Student: The target is a DUF3313 domain-containing protein from Rhodobacterales, possibly just one domain of it: MRLSDKGADKTTRRRKPLPIEQKTRLEMINTKYLAPFALAVTLVLGACTSSGQWQTSYNDVINPAVSKNWRVVKVDVRVPETLSVSEKNSYAPNADIVWREDMFGNRHDQVDAIITNAARRGAKTLRGKRKVKLLITMIRFHALSEKARALLSNSGVHDIAFTAQVVDAKTGKALSPVDTIRADLAAFTGVEADVAEKHGQTQKLRITNHVKNVIAGWLGHGKDVRGTFKRIGR

The starting design is a 78-residue minibinder: DRDDLGDRLFEALLREVRRFIEDNGFSEEEGDDIEAYLMFRLIRLIRDMDEDEILDLIENIEEFMEELLKEYFERVGR

Here is the predicted structure of the unmutated complex.
């Protein structure tokens, strides 16, 4: 008896395996290797190693005895066209630039304006005689989507990173190395964000003030306010 | 797509960690710190993941949460 001929259940055909011979990226692996993320356990091991990779060296603050002689006469911010932009409303859109607080528009220009304003303000306290330029190249400007702002609880972070260098304004001679600056800022979410905005503490204002203070501290003026995430326990 | 899968991973982890916090009777302050740390770590880790990696974590979400919890408790000295 049998009704069951069920060839329907057996269609396992040989199919071509995916050719994964892309070794081109693997060859430049001098270091960060591509330890394969084959399992969740492997990923966690990579996470432990990653914490060492994000260790910020706050030894890069410019010596105040040197920077006190500087006057920043120009800030030059570059937002590379190669930085990707996402307009998606997801928890963490996959892009270098996420900025949704301004009206829809050119996000590279909006980021340039924010960082230029912050850097000019951060550099203003240097009143020395040597005219210098502050050169900034953006790496990442990833603020919160509306979904993240609404649904993350105390875990939102504005992920902001750029390189910075001081050069002589007349000759272009480097007066500092090129440093990678991380200006991450804990973001308000939920009700806290609503209350903050009612009192004028927009994401733009908070980011601008934070980047200003990070740049001033890196230039050797005032406190270096860059920190790891000290929200554990908050 | 990749961002849709990312959102599924975020929601899966959020659900699991909130259940863990409730089941273990942490204070509101401690529970908030645990959740914030785990979500913050996922925000950083996901930058370098592709769709297959995200799917693998979704399918192994409890194990993933447990490893992040181990990282958290070591960091706070427990």
């Amino acid at each position: 008896m049998r009704l069951s001929d069920k060839g329907a259940d057996k269609t396992t055909r040989r199919r071509k395996p995916l050719p994964i011979e892309q070794k081109t990226r693997l060859e430049m692996i001098n270091t960060k290797y591509l330890a394969p993320f084959a399992l969740a356990v492997t990923l966690v091991l990579g996470a432990c190693t990653s914490s060492g990779q994000w260790q910020t060296s706050y030894n890069d603050v410019i010596n105040p005895a040197v920077s006190k002689n500087w006057r920043v006469v120009k800030v030059d911010v570059r937002v590379p066209e190669t930085l990707s932009v996402s307009e998606k409303n997801s928890y963490a859109p996959n892009a270098d630039i996420v900025w949704r607080e301004d009206m829809f528009g050119n996000r590279h220009d909006q980021v340039d304006a924010i960082i230029t304003n912050a850097a000019r303000r951060g550099a203003k306290t240097l009143r020395g005689k040597r005219k210098v330029k502050l050169l900034i190249t953006m790496i990442r400007f990833h603020a919160l989507s509306e979904k993240a702002r609404a649904l993350l609880s105390n875990s939102g972070v504005h992920d902001i990173a750029f390189t910075a260098q001081v050069v002589d304004a007349k000759t272009g001679k480097a007066l500092s190395p090129v440093d990678t600056i991380r200006a991450d800022l804990a973001a308000f979410t939920g009700v806290e964000a609503d209350v903050a905005e009612k009192h004028g503490q927009t994401q733009k204002l908070r980011i601008t003030n934070h980047v200003k203070n990070v740049i001033a501290g890196w230039l050797g003026h005032g406190k270096d306010v860059r920190g790891t995430f000290k929200r554990i326990g908050r | 797509d990749r961002d849709d899968l990312g959102d599924r991973l975020f929601e899966a982890l959020l659900r699991e960690v909130r259940r863990f916090i409730e089941d273990n009777g942490f204070s509101e302050e401690e529970g908030d710190d645990i959740e914030a740390y785990l979500m913050f770590r996922l925000i950083r880790l996901i930058r370098d993941m592709d769709e297959d990696e995200i799917l693998d974590l979704i399918e192994n979400i409890e194990e993933f949460m447990e490893e992040l919890l181990k990282e958290y408790f070591e960091r706070v000295g427990r």

Where does it sit?

Tutor: Every structure and binding outcome here comes from a model, not a measurement. The site is mostly loops. Binder helix 1 lies along the target loop from Lys88 to Asn94: its Phe10 and Glu11 rest against target Tyr91, and its Asp7 pairs with target Lys147. Helix 2 covers target Ser155 and Val157, with binder Arg44 and Arg47 reaching target Asp159. We compare each variant with the template, meaning the best design so far.

Student: Would D33E help or hurt the predicted interaction?

Tutor: Neither, really. Binder Asp33 only grazes target Arg231, while the longer glutamate forms a salt bridge with it, as does binder Glu29. Exposed ion pairs compete with water, which may be why they add so little. The template stays.

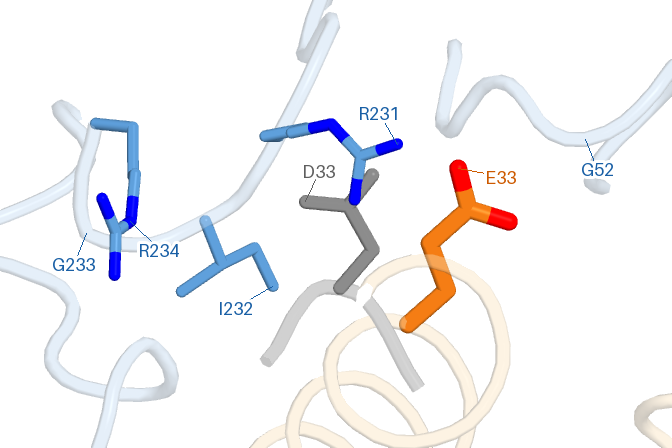
D33E beside target Arg231 and Gly233, with the old side chain gray, the new one orange and target residues blue. The close-ups each come from a single predicted structure, whose polar contacts are dashed; only those that persist from model to model count as bonds in the text.

Student: Suppose I claim that F40I+R44F and the template bind about equally. True or false?

Tutor: False; the variant is predicted to bind better and becomes the template. Binder Phe40 lay against target Val157 and Phe229. In a shifted pose, Ile40 keeps Val157 and adds Ser155, Arg231, Gly233 and Arg234. Binder Arg44 had salt bridges to target Asp159 and Asp184, but sat near the like-charged Arg182. Phe44 instead covers Val157, Asp159 and Arg234. Nonpolar packing may be worth more here than those mixed charges, though neither edit can take sole credit.

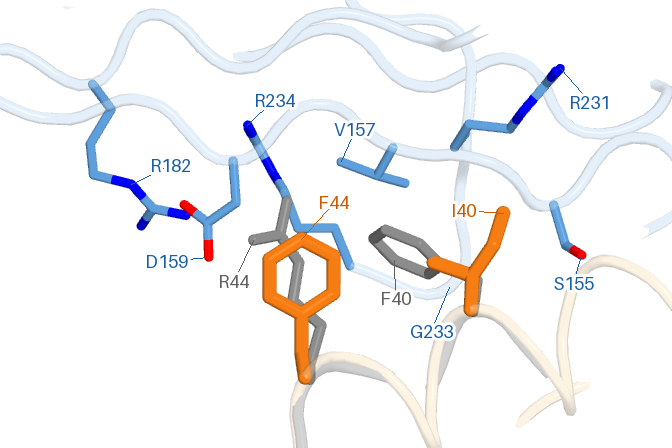
F40I+R44F among target Ser155, Val157, Asp159, Arg182 and Arg234.

Student: Is I43T+F44D+E67Y likely to strengthen binding?

Tutor: No, the prediction is that it weakens it, so we keep the template. Binder Asp44 loses all the steady contacts Phe44 had, while Thr43 and Tyr67 merely brush target Ala92 and Leu34, respectively. Replacing a ring with an acid where target Asp159 lies is a plausible cause, but three things change at once.

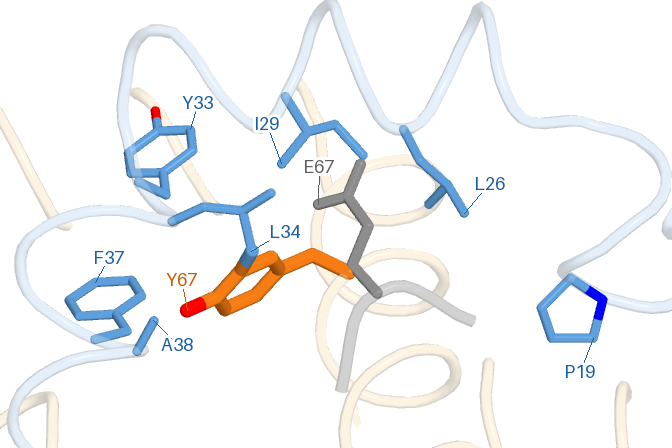
E67Y near target Tyr33, Leu34 and Phe37.

Student: Does D7I+E11W+F44D make a weaker or stronger partner?

Tutor: Much weaker, the model suggests, and it is set aside. No reliable placement emerges, so I can only describe what is removed. Binder Asp7 had a salt bridge to target Lys147 and a hydrogen bond to the Tyr91 backbone, and isoleucine's side chain can make neither. Binder Glu11 lay against that tyrosine, and Phe44 is gone too. Both helices probably lose their footing.

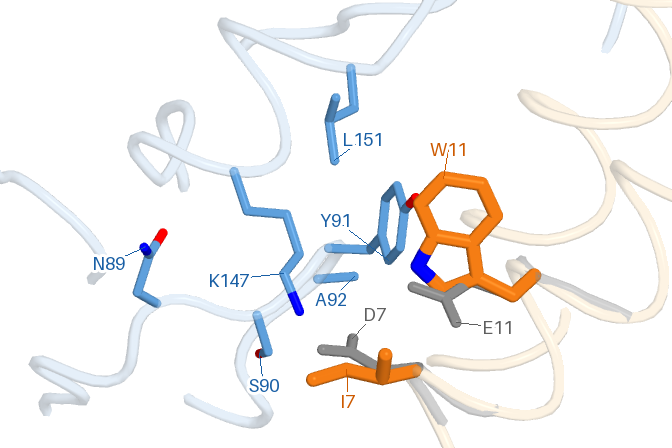
D7I+E11W near target Ser90, Tyr91 and Lys147.

Student: Would D32K help or hurt?

Tutor: Help, in the prediction, and it joins the template. Neither aspartate nor lysine at binder position 32 touches the target steadily, so the contacts don't explain it. The pose shifts, and a lysine might ease repulsion in this acidic stretch of helix 2, but that is a guess.

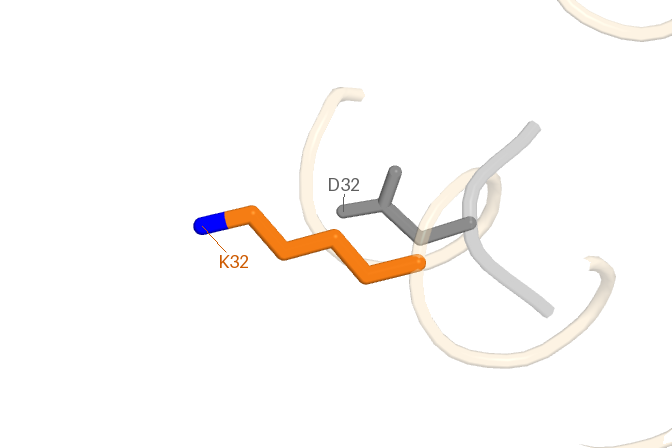
D32K, with no target residue close enough to draw.

Student: True or false: R18K+Y37F+I43F binds about as well as the template?

Tutor: False; its computed binding is better, and we carry all three edits forward. Binder Ile43 hardly reached the target, whereas Phe43 sits against target Ala92, His142, Val157 and Asp159. Binder Phe37 keeps the tyrosine's contacts with target Ile232 and Gly233 but loses Trp54, and position 18 stays out of contact. The larger ring at 43 filling spare room is the likeliest explanation, although it is never tested alone.

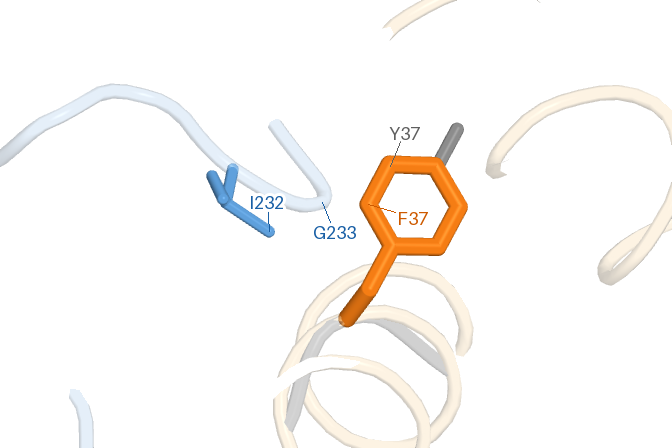
Y37F beside target Ile232 and Gly233.

Student: Is E63D+R75Y likely to strengthen binding?

Tutor: No, it is predicted to be neutral, and the template stands. Binder position 63 has no steady contact either way. Binder Arg75 gave a hydrogen bond to the backbone of target Arg234, while Tyr75 just skims Lys230. That bond looks dispensable.

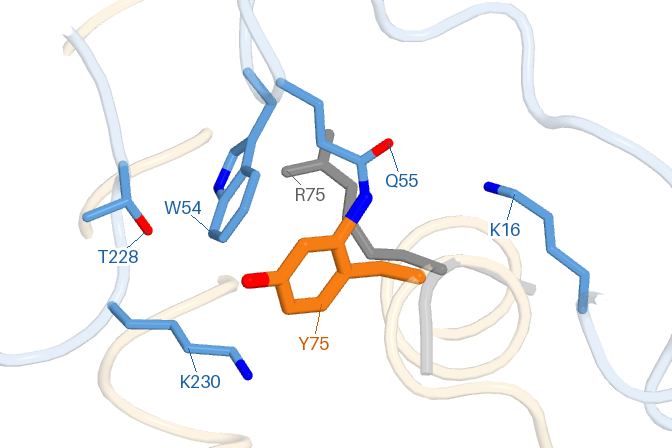
R75Y near target Trp54, Thr228 and Lys230.

Student: Is the E11D variant a weaker or stronger partner?

Tutor: Apparently neither, going by the model. Binder Asp11 still rests on target Tyr91 and adds a hydrogen bond to it. A shorter side chain with the same charge seems to serve equally well, so Glu11 stays.

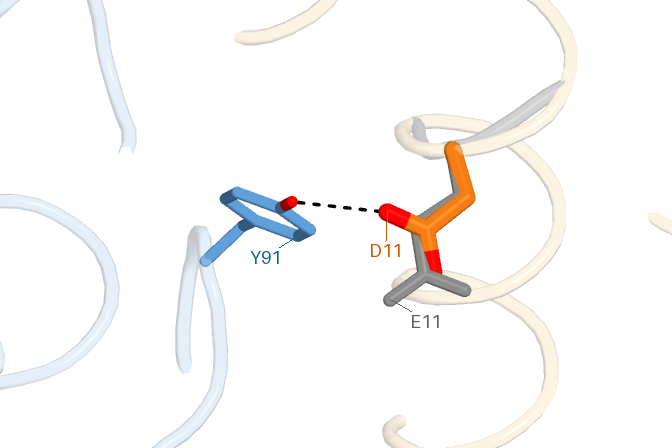
E11D beside target Tyr91.

Student: Would M39I help or hurt the modelled interaction?

Tutor: Neither. Binder Met39 only brushes target Leu152 and Ser155, and the branched isoleucine settles against both. Closer contact at this spot evidently need not bring a gain, and we keep methionine.

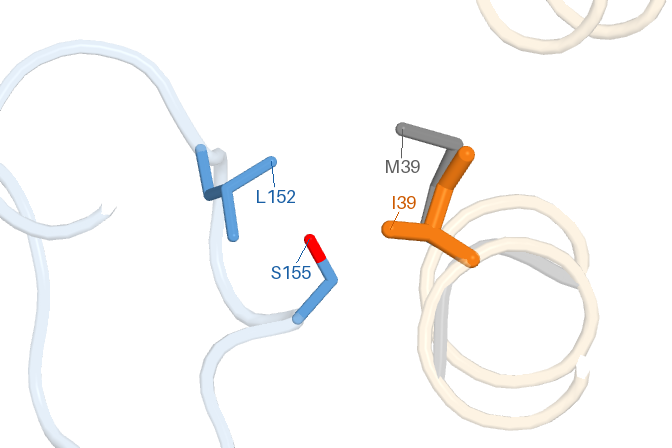
M39I beside target Leu152 and Ser155.

Student: I claim E11Q+E53I+L69F binds about as well as the template. True or false?

Tutor: False; it is predicted to bind far worse, in a different pose, and is dropped. Binder Gln11 still touches target Tyr91 and hydrogen-bonds to it, but lacks the charge. Binder Ile53 picks up target Tyr33, while position 69 remains out of contact. The lost charge, a new sticky patch or disturbed packing within the binder could each contribute.

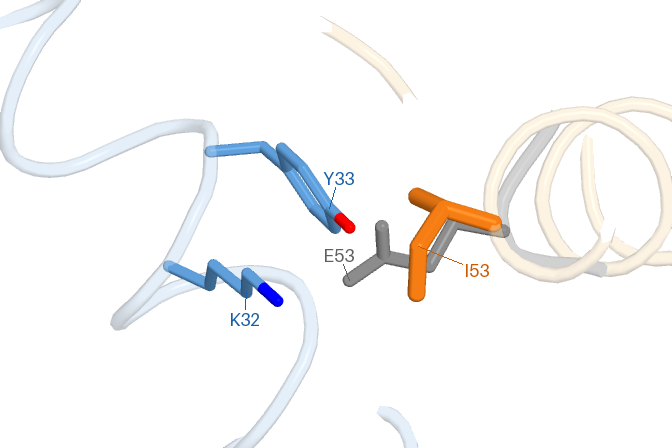
E53I near target Lys32 and Tyr33.

Student: Is E11L likely to strengthen binding?

Tutor: No, the model expects it to weaken it, so Glu11 remains. Binder Leu11 lies against target Tyr91 just as glutamate does, so touching the ring is not enough. Since aspartate is tolerated, I infer that an acid suits this position, perhaps because target Lys147 lies in the same region.

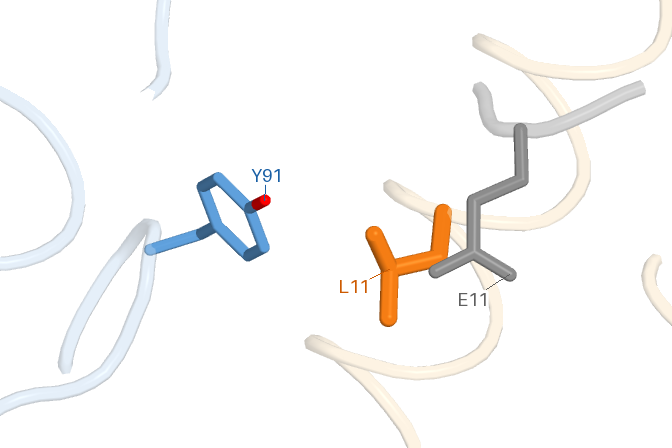
E11L beside target Tyr91.

Student: Does R2H+L45I+E63D give a weaker or stronger partner?

Tutor: Neither, the prediction suggests, and the template is unchanged. Binder His2 rests on target Asn94 as the arginine did, so that contact doesn't seem to need arginine. Binder Ile45 gains a contact with target Pro19 to no evident benefit, and Asp63 makes no steady contact.

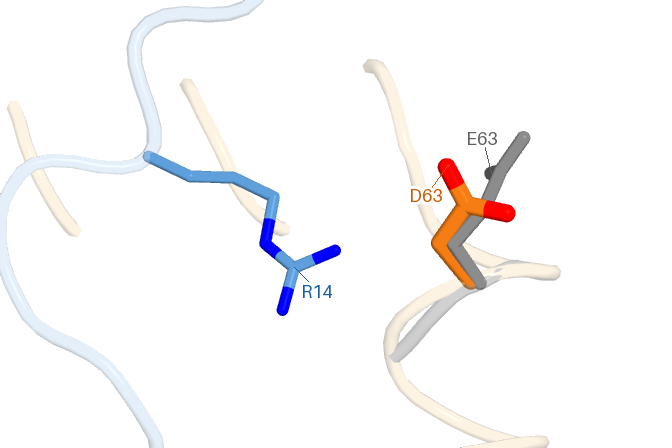
E63D near target Arg14.

Student: Would R2H+L14Q+R75Y help or hurt?

Tutor: Neither, as modelled, so we pass it over. Binder His2 again keeps target Asn94, and Tyr75 again gives up the backbone bond to target Arg234. Binder Gln14 comes just within reach of target Leu151, Leu152 and Ser153. Helix 2 also loses its contacts with target Gly233, without apparent cost.

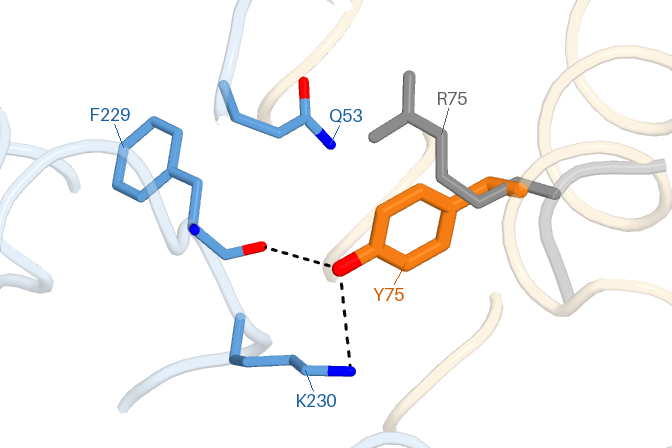
R75Y near target Gln53, Phe229 and Lys230.

Student: True or false: L14Q alone binds about as well as the template?

Tutor: True, they are predicted to be about equal, and Leu14 stays. That binder leucine has no steady target contact, while glutamine hydrogen-bonds to the backbone of target Ser153. The new bond may only replace one with water, and binder Phe37 slips off target Ile232.

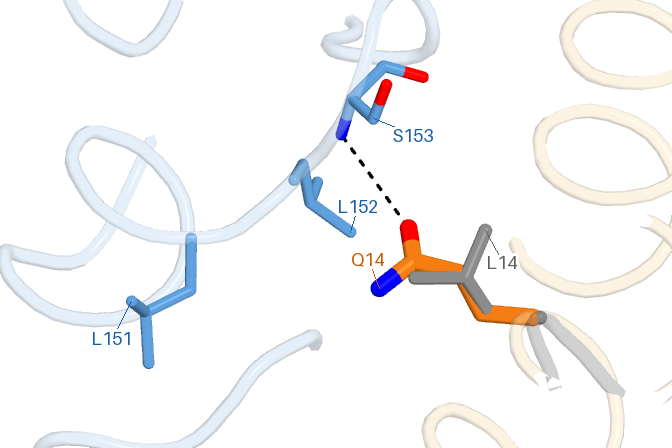
L14Q beside target Leu151, Leu152 and Ser153.

Student: Is F44E+R78H likely to strengthen binding?

Tutor: No, predicted binding is far weaker, and we keep the template. Binder Glu44 abandons target Val157, Asp159 and Arg234 and only grazes Phe229. Position 78, the binder's last residue, has no steady contact before or after. Every variant with an acid at 44 fares worse, which fits repulsion from target Asp159 and Asp184, but each carries other edits too.

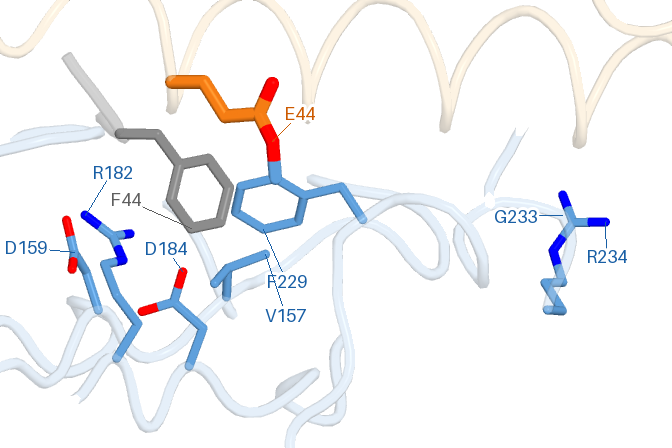
F44E among target Val157, Asp159, Asp184, Phe229 and Arg234.

Student: Is N60Y+R78S a weaker or stronger partner?

Tutor: Far weaker, it appears from the model, so it is dropped. Neither binder position touches the target steadily, before or after, so there is no direct explanation. Helix 1 does shift: binder Asp1 loses its salt bridge to target Lys88, and binder Asp3 its bond to the target Asn94 backbone. The previous variant also removes Arg78, so we shouldn't blame that loss wholly on Glu44.

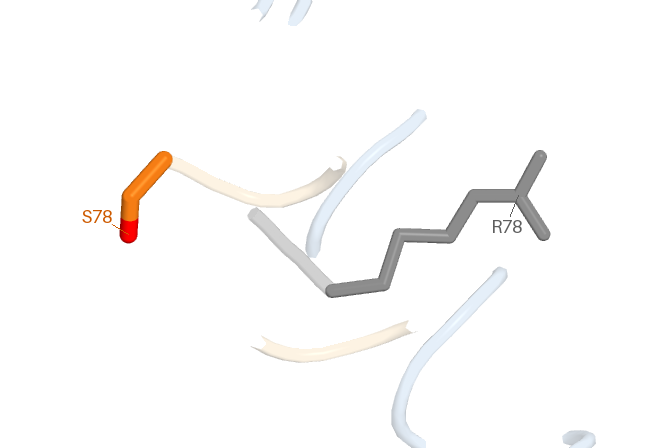
R78S, with no target residue close enough to draw.

Student: Would K70R help or hurt?

Tutor: Neither, by the prediction. The edit keeps the positive charge on binder helix 4, and neither side chain holds a target contact. Lys70 stays.

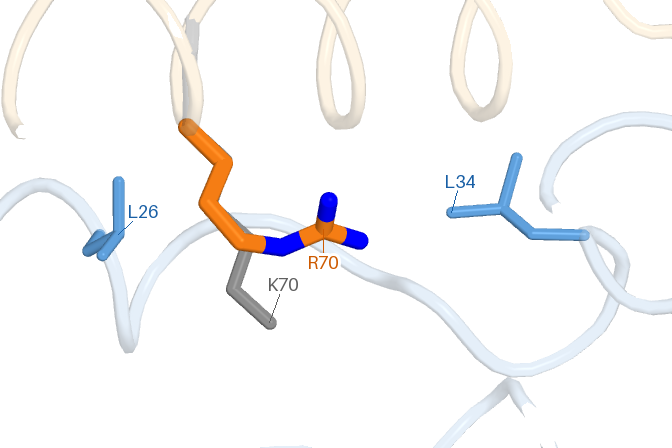
K70R near target Leu26 and Leu34.

Student: I claim E11A+E67L binds about as well as the template. True or false?

Tutor: False; it is expected to bind far worse and is not kept. Binder Ala11 has no charge and scarcely reaches target Tyr91. Binder Leu67 loses the glutamate's faint touch on target Phe37. The result fits a preference for an acid at 11, though the edit at 67 may share the blame.

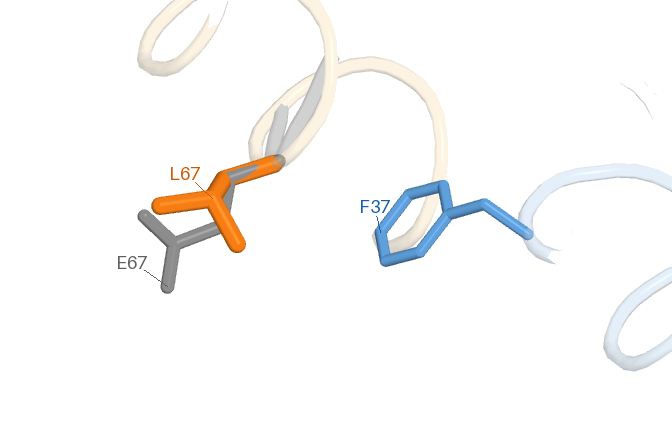
E67L near target Phe37.

Student: Which design comes out best overall?

Tutor: The one carrying R18K+D32K+Y37F+F40I+I43F+R44F. It is predicted to bind far better than the start, with a confidently modelled interface: DRDDLGDRLFEALLREVKRFIEDNGFSEEEGKDIEAFLMIRLFFLIRDMDEDEILDLIENIEEFMEELLKEYFERVGR

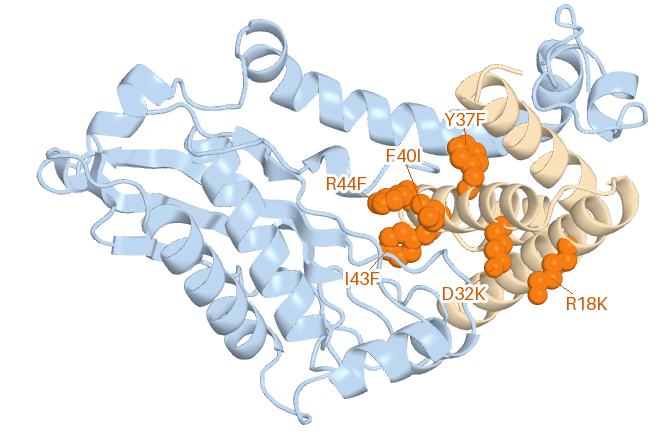
The final complex, with the target pale blue, the binder pale orange and side chains that differ from the start as orange spheres.

Student: So what does this target want from a binder?

Tutor: The predictions favor two kinds of surface. On binder helix 1 and just before it, acids meet the target's loop and lysines: Asp1 and Asp3 pair with Lys88, and Asp7 with Lys147. Binder Phe10 and an acid at 11, either glutamate or aspartate, lie against target Tyr91. Of these positions, only 11 is tested by single edits.

On binder helix 2, they favor nonpolar side chains: Ile40, Phe43 and Phe44 around target Val157, and Phe37 against target Ile232 and Gly233. Binder Arg47 keeps a salt bridge to target Asp159, and the binder's Lys32 is favored for reasons the contacts don't reveal.

They argue against an acid at binder position 44 or an uncharged residue at 11, and suggest caution in changing Asp7, Asn60 or Arg78. Extra salt bridges and hydrogen bonds around the rim bring little predicted gain.